A surface that mixes exposed aromatic and aliphatic side chains with charged and polar ones poses an awkward problem: a binder has to cover the greasy parts without leaving the polar groups stripped of water and short of partners. The site considered here, formed by helices, loops and strand residues of the poxvirus protein OPG091, was a surface of this kind. The binder was an 82-residue miniprotein.

Target sequence: MDPATFIKNYAPKGAVIFINYEFSLTEYFNPSEDKHAAIYIGSDCTSNHVKMFLSCSKFDEKMAIEASYKNGVRLVNIDDLIKGAISVKVLTLNDVISQYKMGLAADNAMSFLGMPYGFGNDNIYCFKLVADSYKFLGVTLPTYNILGKQIFLSQSFVNNKQWKIVYSFSKPTN

Starting binder: DRLAHIRRGLRRGKPGRTVHIALSNTVFLKVFRDESGGPTEYILEYETFRLDGDKYTLLAVEEEIFTSVDDLIARVEEWVNQ

Every structure and every effect on binding came from computational prediction, with nothing measured. Each step was compared with the parent, the best design up to that point, and all mutations were in the binder.

The first step changed V to I at position 19, in the first strand, where valine only grazed target N108 and S111. Computed binding went up, and the variant became the parent. I19 rested against target S111, suggesting that the extra carbon closed a small gap while keeping the branched shape that suits a strand.

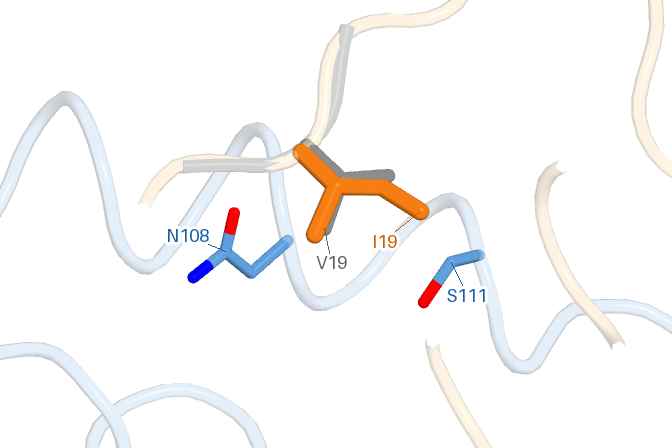
V to I at position 19, with the old side chain in gray, the new one in orange, and target N108 and S111 in blue. The close-ups each come from a single predicted structure, whose polar contacts are dashed; a bond that most other predictions lack is treated as absent in the text.

Next came G to I at position 53, a loop residue that brushed target I97, and Y to L at position 56, in the fourth strand, where tyrosine lay against target I97 and Y100. The pair ranked far better and was carried forward. L56 kept the contact with target Y100, I53 lightly met target V96, and binder T18 gained a hydrogen bond to target D107. Aliphatic side chains may have fitted this hydrophobic patch well, though this step could not apportion the credit.

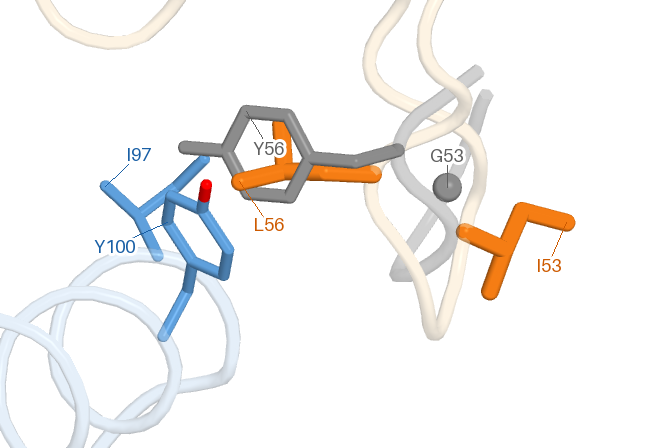
Y to L at position 56 and G to I at position 53, with target I97 and Y100.

The third step combined R to M at position 2, K to Q at position 14, E to G at position 47 and I to G at position 53. Binder K14 had hydrogen-bonded to target S55, while R2, E47 and I53 had skimmed target F136, Y100 and V96, respectively. The modelled interaction got much weaker. M2 settled against target F136, but Q14 had no stable contact and the binder shifted. Two new glycines, one within a strand, may have loosened the fold.

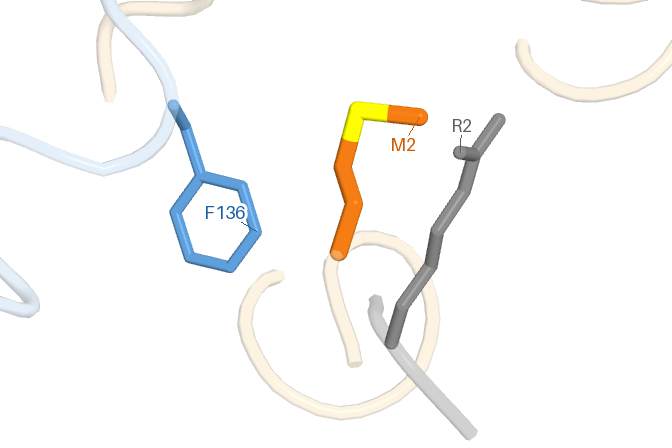
R to M at position 2, with target F136.

T to S at position 18 was then paired with F to V at position 32. In the parent, T18 hydrogen-bonded to target D107, and F32, in the second strand, leaned on target H49. The predicted effect was negative. S18 made only glancing contacts and V32 had no steady partner, so the smaller side chains apparently gave up two interactions without replacing them.

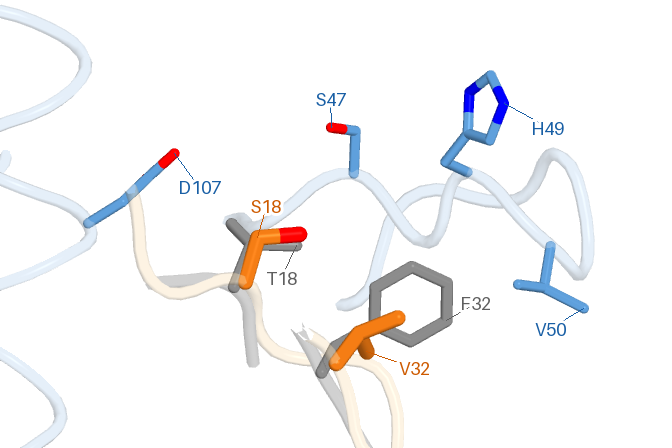
T to S at position 18 and F to V at position 32, with target S47, H49, V50 and D107.

The fifth step made H to M at position 5, G to M at position 16, F to L at position 32 and D to E at position 34. H5, in the binder's first helix, had touched target F112, and the other three had faced the target loop carrying H49 and M52. Computed binding fell sharply. M5 spread across target F112, D132 and F136, but L32 and E34 lost hold of the loop and the binder moved. The added hydrophobic contact seemingly could not offset losses elsewhere.

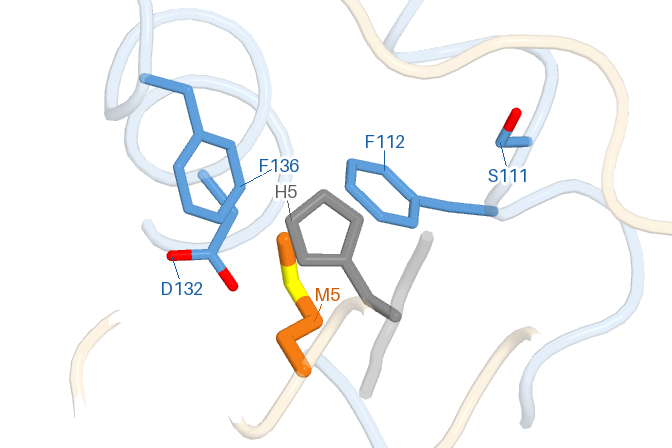
H to M at position 5, with target S111, F112, D132 and F136.

The first strand then received G to S at position 16, R to L at position 17, T to R at position 18 and A to Y at position 22. G16 had grazed target H49 and M52, R17 had lain on target M110, and T18 had bonded to target D107. A22 had touched target L137 and shared a backbone hydrogen bond with target F136. This variant ranked worse. Y22 kept that bond and reached target K101 and G138, but the hydrogen bonds from position 18 to target D107 and from binder N25 to target K101 disappeared. The bulky ring may have crowded the lysine.

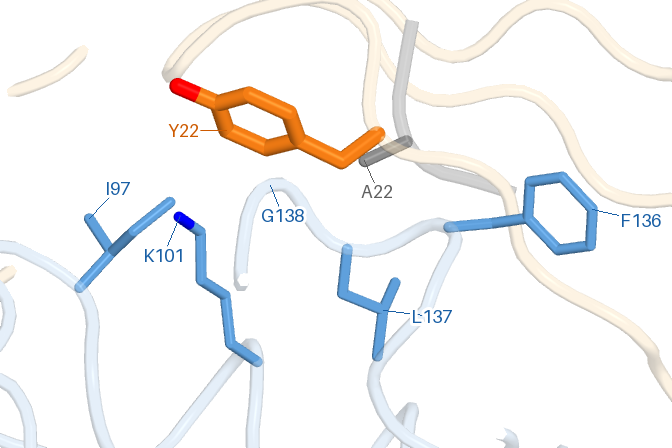
A to Y at position 22, with target I97, K101, F136, L137 and G138.

The seventh step was F to V at position 32 alone, replacing the ring that sat against target H49. It was predicted to weaken binding greatly. V32 found no lasting contact, the pose changed, and binder L3 and I6 came off target F136. In this parent, the ring probably helped hold the whole binder in its orientation.

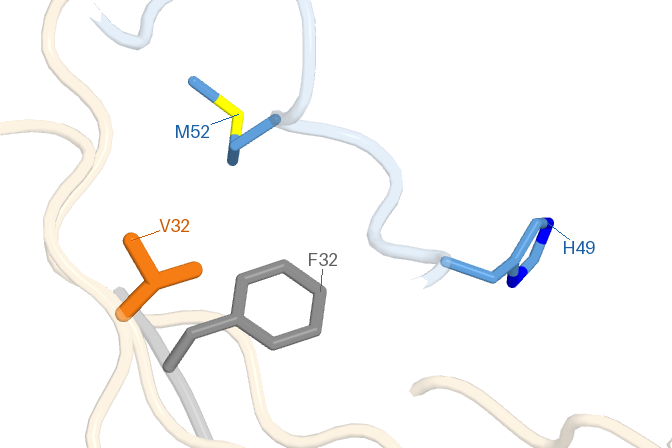
F to V at position 32, with target H49 and M52.

G to L at position 16 came next, together with F to I at position 49. The glycine had lightly touched target H49 and M52, while binder F49, in the third strand, had rested on target Y100. The design ranked far worse. L16 merely brushed target M52, and I49 traded target Y100 for a faint contact with target I97. Lost aromatic packing was a plausible cause, although the effect of replacing glycine could not be separated from it.

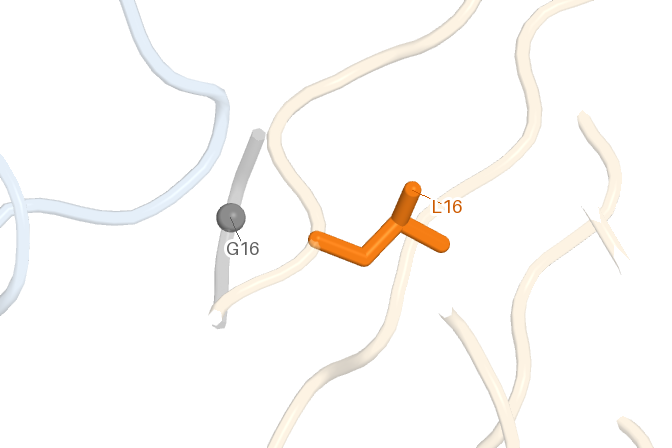
G to L at position 16, with the old binder laid onto the new pose and no target residue near enough to draw.

The ninth step brought G to F at position 16, I to F at position 21, N to Q at position 25 and F to T at position 32. G16 and F32 had faced target H49, I21 had pressed against target F136, and N25 had touched target I97 while hydrogen-bonding to target K101. The predicted effect was strongly negative. The binder could not be placed reliably, so there were no contacts to explain the result.

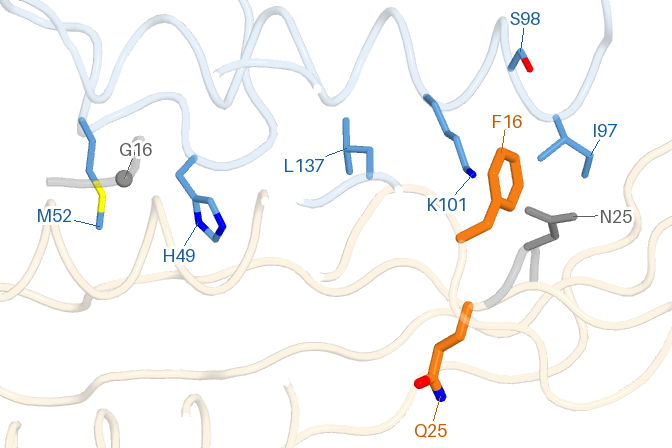
G to F at position 16 and N to Q at position 25, laid onto the parent's pose, with target H49, M52, I97, S98, K101 and L137.

I to R at position 19 and F to Y at position 32 altered residues that had packed against target S111 and H49, respectively. Computed binding dropped steeply. R19 hydrogen-bonded to target S111 and to the backbone of target N108 and D132, but Y32 scarcely reached target H49, and the shifted binder lost the bond from T18 to target D107. The new hydrogen bonds may not have repaid the cost of taking a charged group out of water.

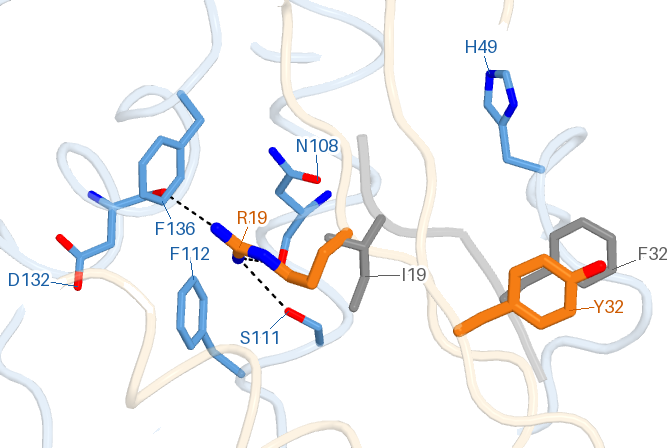
I to R at position 19 and F to Y at position 32, with target H49, N108, S111, F112, D132 and F136.

In the eleventh step, the sole mutation was I to G at position 53, where isoleucine had just reached target V96. The modelled interaction got weaker. G53 still grazed the same valine, so direct contact explained little. Isoleucine evidently contributed in its own right, perhaps by restricting a loop that glycine left flexible.

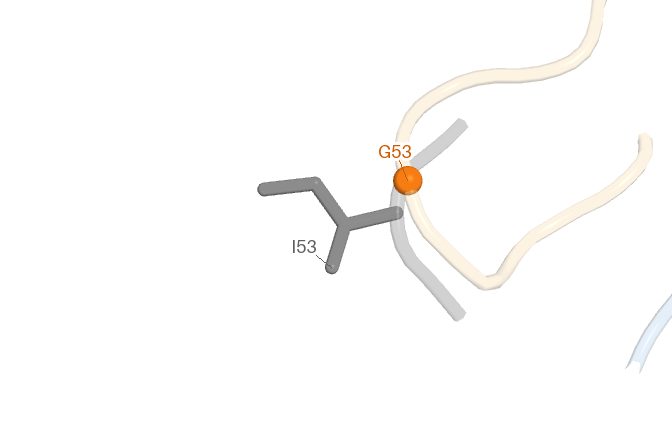
I to G at position 53, with no target residue close enough to be shown.

Another step joined F to A at position 32, E to Y at position 35, F to M at position 49 and L to A at position 51. Binder F32, F49 and L51 had lain against target H49, Y100 and I97, respectively, and E35 had skimmed target M52. The combination ranked far below the parent. M49 and A51 kept their partners and A32 met target M52, but Y35 had no steady contact and the binder shifted. Trimming three hydrophobic side chains together probably left too little packing.

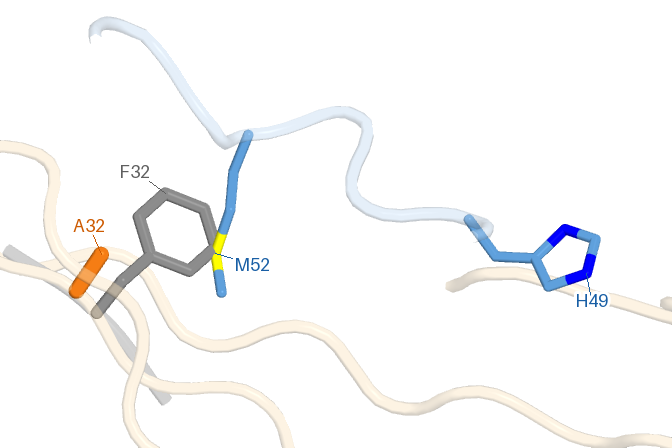
F to A at position 32, with target H49 and M52.

The thirteenth step made G to L at position 13, T to S at position 18, F to V at position 32 and D to T at position 54. Of the two loop residues, G13 had lacked a stable contact and D54 had grazed target V96, while T18 and F32 had engaged target D107 and H49. The set was predicted to strengthen binding, and it became the parent. In a shifted pose, V32 packed against target N48, and binder R2 and H5 hydrogen-bonded to the backbone of target F136 and D132. L13, S18 and T54 made only light contacts. Because the mutations at 18 and 32 had ranked worse as a pair, one or both loop mutations made the difference, possibly by favoring an orientation in which valine had a partner.

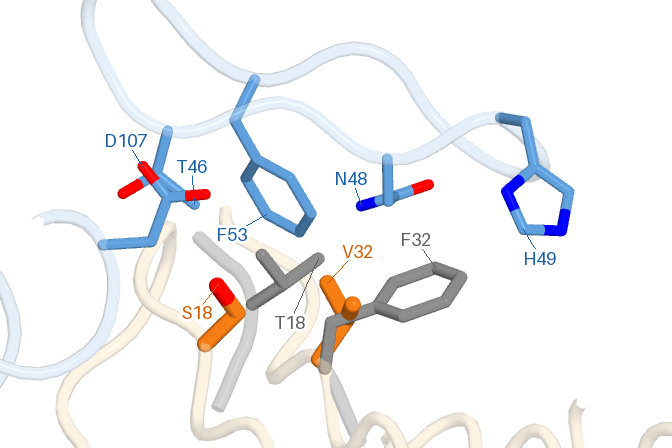
T to S at position 18 and F to V at position 32, with target T46, N48, H49, F53 and D107.

This parent then received H to R at position 5, K to V at position 14, S to Y at position 18 and R to K at position 33. Besides its hydrogen bond, H5 had nestled against target D132, K135 and F136. K14 had brushed target L113, S18 had brushed target D107, N108 and S111, and R33 had lacked a steady partner. Computed binding went down by a wide margin. R5 formed a salt bridge with target D132 but came close to target K128, and the other new residues gained no firm contacts. Charge repulsion and the loss of the histidine's packing may have outweighed the bridge.

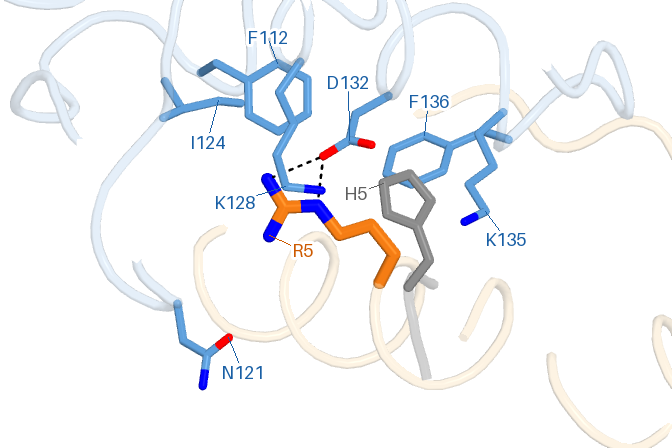
H to R at position 5, with target residues including K128, D132, K135 and F136.

The fifteenth step combined H to E at position 5, I to W at position 6, G to S at position 9 and E to W at position 63. The three helix residues had all met target F136, G9 only faintly, and H5 had also bonded to target D132. E63 had made no stable contact. The variant ranked much worse. E5 formed a salt bridge with target K135, W6 and S9 lay against target F136, and W63 reached target M52. However, binder R2 and I21 lost their contacts with target F136, suggesting that the bulkier helix face disturbed the fit around that ring.

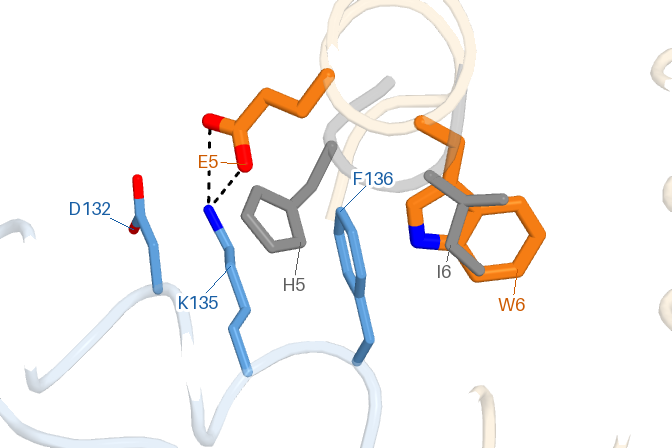
H to E at position 5 and I to W at position 6, with target D132, K135 and F136.

The best design overall came from the thirteenth step. It carried L13, S18, I19, V32, I53, T54 and L56, ranked far better than the start, and had a confidently predicted interface.

Final binder: DRLAHIRRGLRRLKPGRSIHIALSNTVFLKVVRDESGGPTEYILEYETFRLDITKLTLLAVEEEIFTSVDDLIARVEEWVNQ

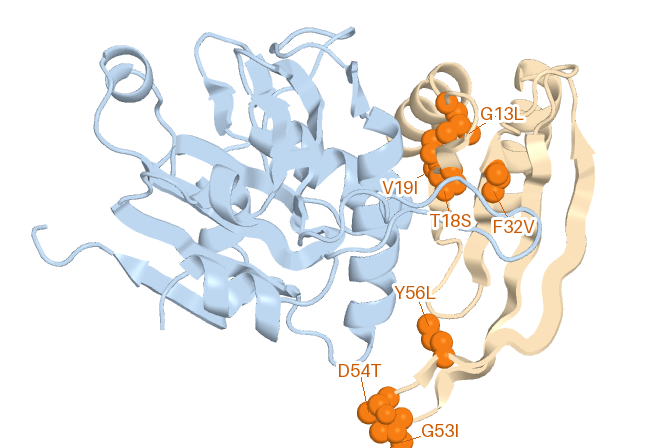
The final complex, with the target in pale blue, the binder in pale orange, and side chains that differ from the start as orange spheres.

For this target, the predictions favored hydrophobic cover over two patches. Binder I6, I19 and I21 surrounded target F136, while aromatic F28 and F49 and aliphatic L51 and L56 covered the target helix bearing I97, Y100 and L104. Nearby, isoleucine was preferred to glycine at binder position 53. Hydrogen bonds framed these patches: R2 and the backbone of the small A22 to the backbone of target F136, H5 to the backbone of target D132, the H20 backbone to target N108, and N25 to target K101. Binder K30, V32, I43 and E45 held the target loop from S47 to K51.

The predictions argued against replacing phenylalanine at binder position 32, except with valine accompanied by the mutations at 13, 18 and 54. Variants with arginine at 19, a replacement for histidine at 5 or glycine at 16, or a nonaromatic residue at 49 also ranked worse, although each carried other mutations. A new salt bridge or hydrogen bond was not enough to raise computed binding when the surrounding fit suffered.